Student: How does a small protein grip a helical surface where leucines, valines and alanines lie among charged side chains? The target is a STAS domain-containing protein from Trebonia sp., possibly just one domain of it, and the design is a 65-residue minibinder.

Target: MNTDPPSTGSDSLAFSVSREAGYAVLSVAGNIDTGTEQRFRDALASVLAHGAPRIVVDLSRVAFMSSAGVGVLMGVRRVLADAGGSLVLASPHGEVAQVLSITGVAEVIPVAASVADAVAALGS

Starting binder: SPTLEDIIDRGKEIADPYKGQLAGVPDEDIREAIAYAAITADDTEEDFAKKVIERAHKLIREANQ

Predicted starting complex, target first:
């Protein structure tokens, strides 16, 4: 165990993936901005590549999302729509919820108040 | 109605003319590169294939670090 880690202040984005039968939940923590959007895209590409046709993105711990992050979500939506799958966003709040509303994303990607509600929306 | 697997298989067909540049790349990395290209942009098949190749090599470099 290293008690004196090197620089950790530059990594402002973290992910975890929960894979279930027929769907996956990508939980995101931090900011999705010009410095981290590539990592956001990478994480979603990995989830798609492992064959999850239905995806929940948990935004409950995301404080900021740039227009590039919105673009990633729209690209994933397009691929899933073409594949007969679905994408639901869970628990956006603050400025992220506003960005999703202003950009019109919330009109084409379902938004749920919780992960549990988002999972239920995948099945309906 | 294509499945996600059909989309991945189509991506492999598009990249097939360049398969020599994918020699030794694990299938899971090729699949991830195809998914990445699919969510990024919708250009010509040549541009798509180029993105697949570039991404696959990046994934291998990152795995070797």
């Amino acid at each position: 165990m290293n008690t004196d880690p090197p620089s950790t202040g530059s990594d402002s984005l973290a992910f975890s993936v929960s894979r279930e039968a027929g769907y996956a939940v990508l939980s995101v923590a931090g900011n999705i901005d010009t410095g981290t959007e590539q990592r956001f895209r990478d994480a979603l590409a990995s989830v798609l590549a492992h064959g999850a046709p239905r995806i929940v993105v948990d935004l409950s711990r995301v404080a900021f999302m740039s227009s590039a992050g919105v673009g990633v979500l729209m690209g994933v939506r397009r691929v899933l729509a073409d594949a007969g799958g679905s994408l639901v966003l869970a628990s956006p709040h603050g400025e992220v919820a506003q960005v999703l509303s202003i950009t019109g994303v919330a009109e084409v990607i379902p938004v749920a108040a919780s992960v549990a509600d988002a999972v239920a929306a995948l099945g309906s | 109605s294509p499945t996600l697997e059909d989309i991945i298989d189509r991506g492999k067909e598009i990249a097939d003319p360049y398969k020599g540049q994918l020699a030794g790349v694990p299938d899971e990395d090729i699949r991830e590169a195809i998914a990445y290209a699919a969510i990024t942009a919708d250009d010509t098949e040549e541009d798509f294939a180029k993105k697949v190749i570039e991404r696959a090599h990046k994934l291998i470099r990152e795995a070797n670090q």

Tutor: It has to cover nonpolar surface while leaving charged groups with water or a partner. All the structures and outcomes we discuss are computed, so treat them as plausible predictions that no measurement has confirmed.

Student: What happens with glycine in place of Thr40, in a binder loop?

Tutor: Predicted binding is improved. Threonine only grazes the target's Arg41 and Arg78, whereas glycine makes a backbone hydrogen bond to Arg78. The binder's Tyr36 also gains a backbone hydrogen bond to Arg41 and packing against target Asp42. Glycine's flexibility may let the loop settle closer. This mutant becomes the parent, the design on which further changes are made.

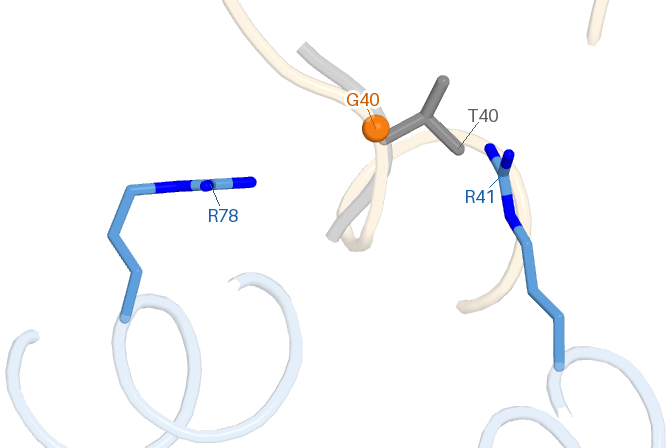
Glycine in place of Thr40, with the old residue gray, the new one orange, and target Arg41 and Arg78 blue. Only one of the repeated predictions is pictured each time, with dashes for its possible hydrogen bonds; a bond that most other predictions lack is treated as absent in the text.

Student: And leucine in place of Ile39, in the binder's second helix?

Tutor: It is predicted to bind far worse. Isoleucine nestles among the target's Arg41, Leu44, Ala45, Leu48, Val72, Gly75 and Val76, with a backbone hydrogen bond to Arg78. Leucine keeps much of that but trades Val72 and Gly75 for Val79, while binder Ala35 picks up target Ala49. The side chains are equal in size, so the position of the branch probably matters.

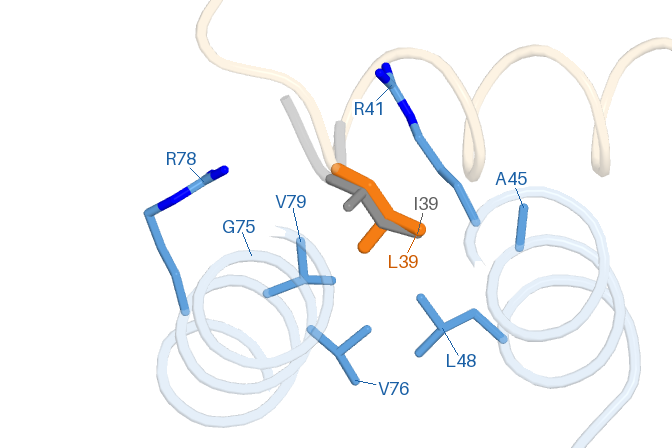
Leucine in place of Ile39, with target residues including Gly75, Val76 and Val79.

Student: What about valine in place of Ile39?

Tutor: Predicted binding is reduced. Valine branches like isoleucine and still meets the target's Arg41, Val72, Gly75 and Val76, but loses Leu44, Ala45, Leu48 and the bond to Arg78. It seems too short to span the pocket.

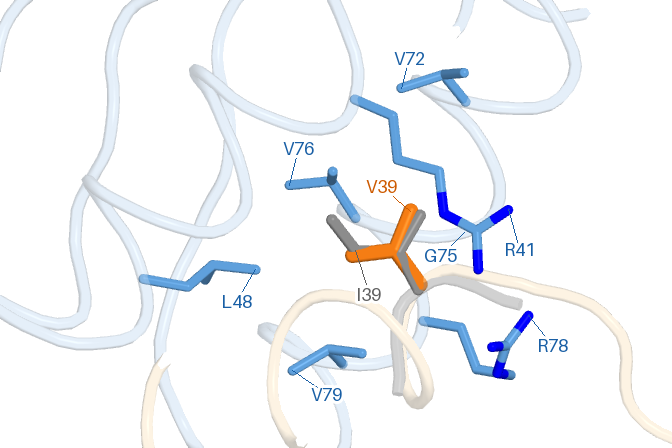
Valine in place of Ile39, with target residues including Leu48, Val72 and Val76.

Student: And glycine in place of Ile39?

Tutor: That is a much poorer predicted binder, with no reliable placement on the target. Removing the side chain presumably leaves the hydrophobic pocket empty.

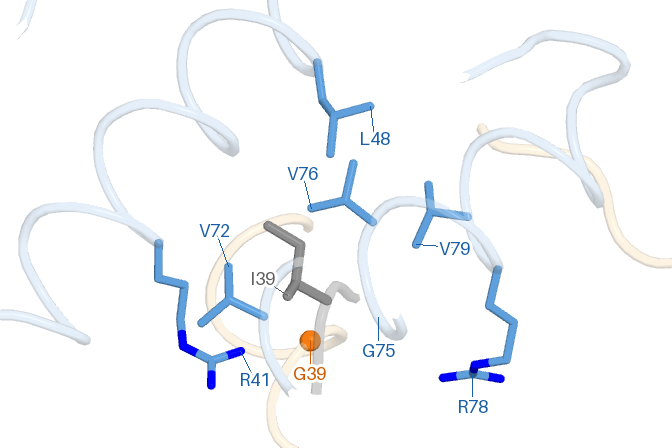
Glycine in place of Ile39, with target residues including Arg41, Leu48 and Val76.

Student: In the binder's third helix, what does methionine in place of Lys58 do?

Tutor: Predicted binding is essentially unchanged. Either side chain only brushes target Gln38. Binder Leu4 loses its contact with target Pro53, at no evident cost. The parent keeps lysine.

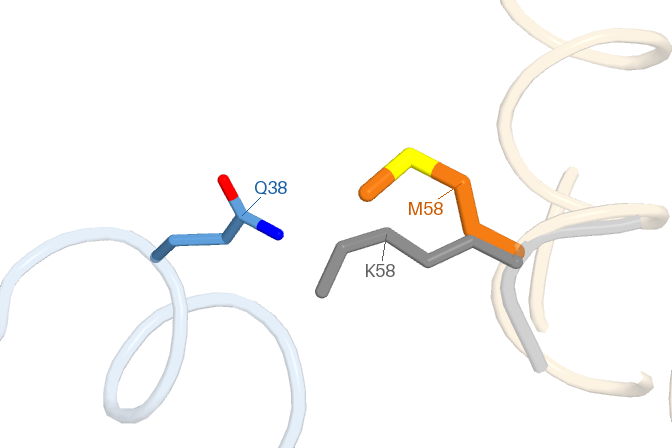
Methionine in place of Lys58, with target Gln38.

Student: How about proline in place of Glu32, in the second helix?

Tutor: This change is predicted to diminish binding. Glutamate rests against the target's Ala45 and Ser46, while proline touches Ala49 instead. Proline also lacks the amide hydrogen used in helical bonding, so it may distort this helix.

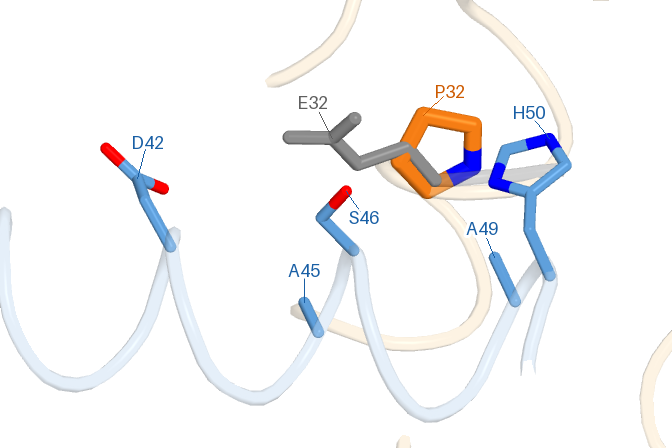
Proline in place of Glu32, with target residues including Ala45, Ser46 and Ala49.

Student: And isoleucine in place of Lys51, in the third helix?

Tutor: It is predicted to bind about as well as the parent. Lysine sits near the target's Arg41, another positive charge, and isoleucine makes no lasting contact. Any repulsion relieved is apparently minor, and Lys51 stays.

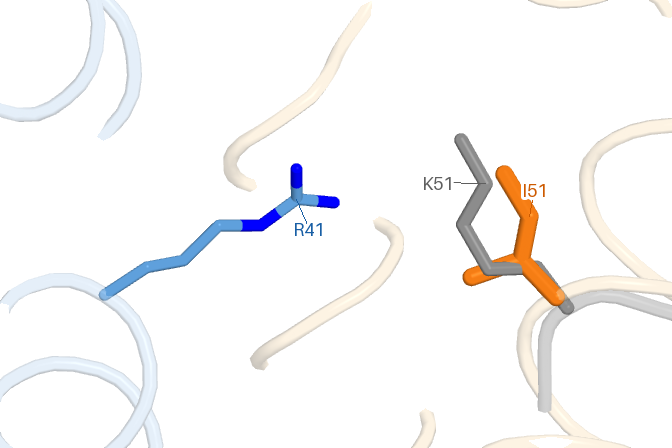
Isoleucine in place of Lys51, with target Arg41.

Student: What about arginine in place of Glu32?

Tutor: Predicted binding is greatly improved. Arginine gives up glutamate's contact with target Ala45, keeps Ser46, and forms a salt bridge with Asp42, which also pairs with the binder's Arg55. Replacing a negative side chain with a long, positive one that reaches this carboxylate likely explains the gain. This mutant, carrying Gly40 and Arg32, is now the parent.

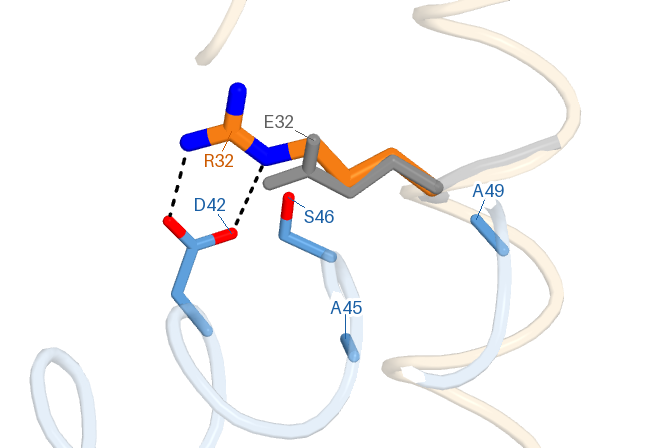
Arginine in place of Glu32, with target Asp42, Ala45, Ser46 and Ala49.

Student: What comes of aspartate in place of Tyr36, a turn along that helix?

Tutor: Predicted binding is sharply reduced, and no dependable bound arrangement emerges. Tyrosine lies across the target's Arg41, Asp42 and Ala45, with a backbone hydrogen bond to Arg41. Aspartate probably sacrifices that broad cover while bringing a negative charge near Asp42.

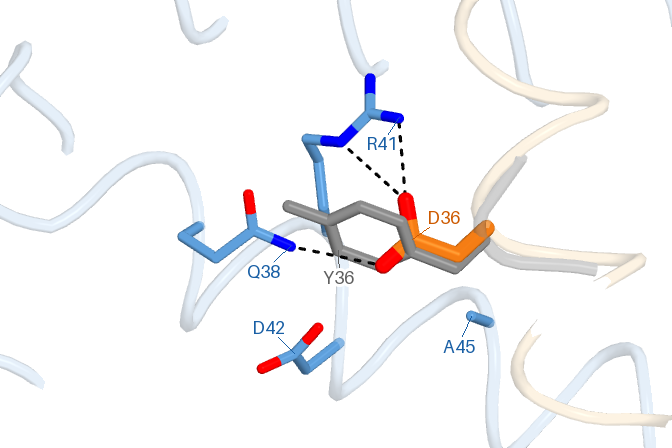
Aspartate in place of Tyr36, with target Gln38, Arg41, Asp42 and Ala45.

Student: And tyrosine in place of Ile39?

Tutor: The mutant is predicted to bind much worse, and its position on the target is uncertain. The ring may be too bulky for the pocket that isoleucine fills. Together with leucine, valine and glycine, this suggests a site selective for both size and shape.

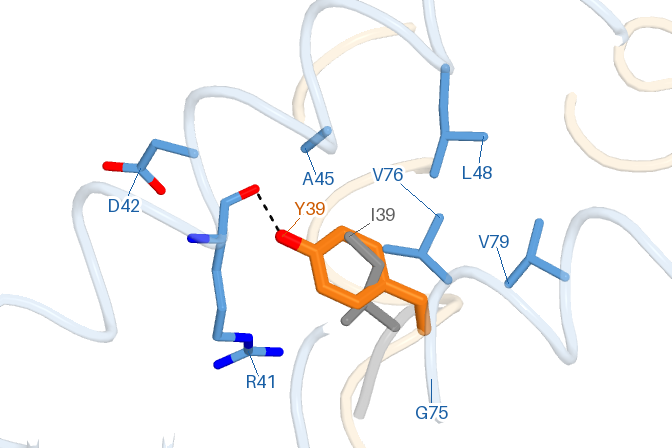
Tyrosine in place of Ile39, with target residues including Ala45, Leu48 and Val76.

Student: How does isoleucine in place of Tyr36 fare?

Tutor: It is a far poorer predicted binder, without a convincing docked structure. Hydrophobicity alone seems insufficient here. Neither isoleucine nor aspartate offers the flat ring that tyrosine can spread over the target's Arg41, Asp42 and Ala45.

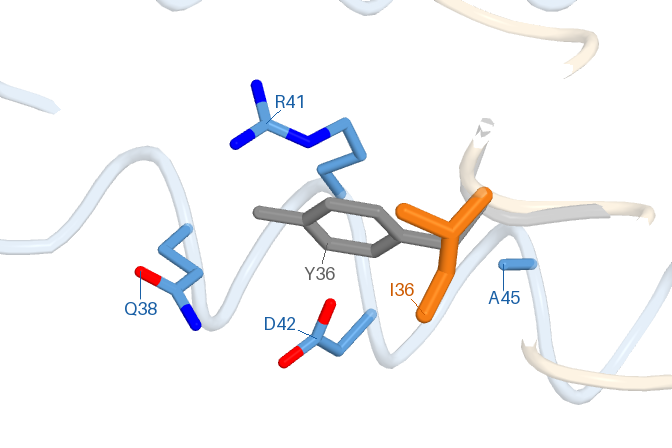
Isoleucine in place of Tyr36, with target Gln38, Arg41, Asp42 and Ala45.

Student: In the binder's first helix, what about tyrosine in place of Leu4?

Tutor: That is predicted to diminish binding greatly. Leucine tucks between the target's helical Leu48, Leu80 and Ala83 and its loop residues Gly51, Ala52 and Pro53. Tyrosine hydrogen-bonds to the Leu48 backbone and touches Leu48, Ala49 and Gly51, but loses the rest. The new bond apparently cannot repay the lost packing.

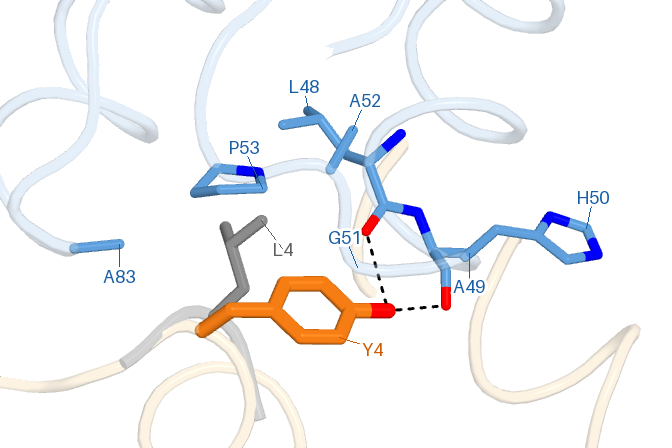
Tyrosine in place of Leu4, with target residues including Leu48, Gly51, Pro53 and Ala83.

Student: And aspartate in place of Ala38, in the second helix?

Tutor: Predicted binding is much reduced, with no trustworthy pose. Alanine makes a backbone hydrogen bond to target Arg78, which aspartate could in principle keep, so the contacts don't explain the loss. A larger, charged group may fit poorly here, even with an arginine nearby.

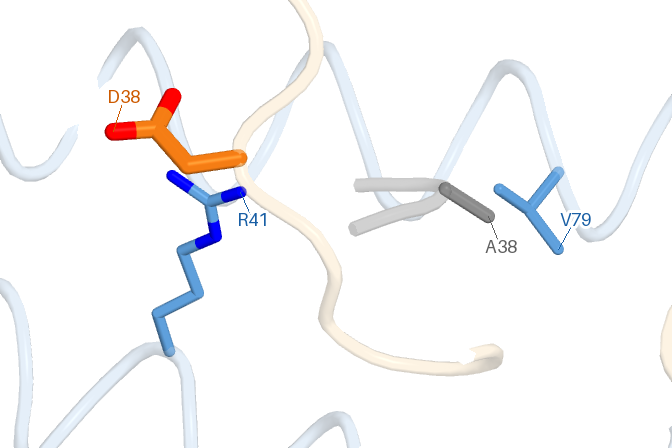
Aspartate in place of Ala38, laid onto the parent's pose, with target Arg41 and Val79.

Student: What does asparagine in place of Arg55 do, in the third helix?

Tutor: It is predicted to bind far worse, and the complex cannot be placed with confidence. Arg55 forms a salt bridge with target Asp42, which short, neutral asparagine cannot replace. The binder's Arg32 seems to supplement that bridge without making it dispensable.

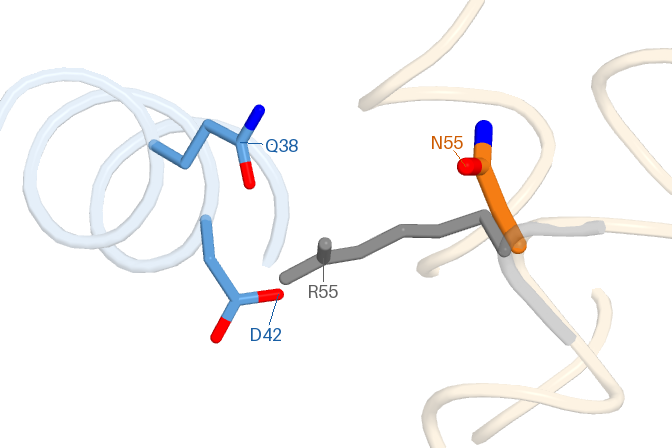
Asparagine in place of Arg55, with target Gln38 and Asp42.

Student: And asparagine in place of Gly40, in the loop?

Tutor: This is a poorer predicted binder. The backbone hydrogen bond to target Arg78 disappears, and asparagine merely skims Arg41 and Arg78, as threonine does. That supports the idea that a side chain hinders the loop's approach.

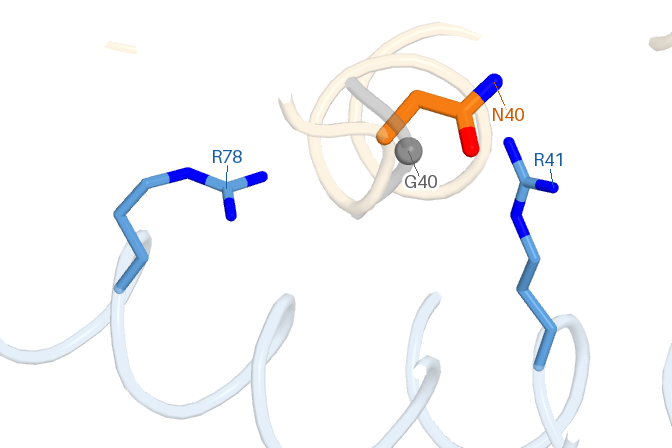
Asparagine in place of Gly40, with target Arg41 and Arg78.

Student: What about arginine in place of Lys58?

Tutor: Predicted binding is about the same. In this parent, lysine hydrogen-bonds to target Gln38, whereas arginine hardly meets it. That bond appears to contribute little, and the change is not kept.

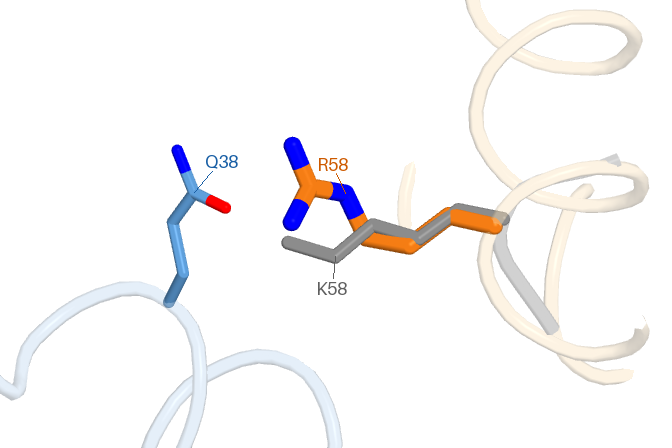
Arginine in place of Lys58, with target Gln38.

Student: Which design comes out best overall?

Tutor: The one with arginine in place of Glu32 and glycine in place of Thr40. It is predicted to bind far better than the start, with a confidently modelled interface.

Final binder: SPTLEDIIDRGKEIADPYKGQLAGVPDEDIRRAIAYAAIGADDTEEDFAKKVIERAHKLIREANQ

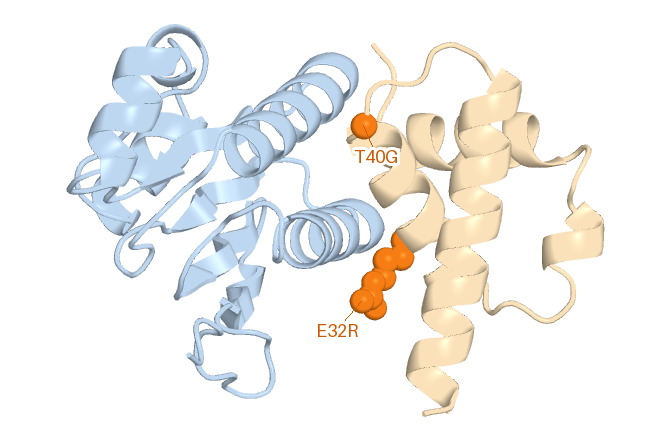
The final complex, with the target pale blue, the binder pale orange, and the changes at binder positions 32 and 40 as orange spheres.

Student: So what does this target want from a binder?

Tutor: The predictions favor closely fitted hydrophobic side chains bordered by specific polar contacts. On the binder, that means isoleucine at 39 for the pocket between the target's helices, leucine at 4 beside its loop, and tyrosine at 36 over its Arg41, Asp42 and Ala45. They favor arginines at 32 and 55 to pair with target Asp42, and small residues, alanine at 38 and glycine at 40, where the backbone meets target Arg78. Binder Ile7, Arg31 and Ala35 also make contact, though no mutant tests them, while positions 51 and 58 tolerate the changes tried.

The predictions argue against resizing or rebranching Ile39, putting a bulky ring at 4, removing the ring at 36 or the charge at 55, and introducing proline at 32, aspartate at 38 or a side chain at 40.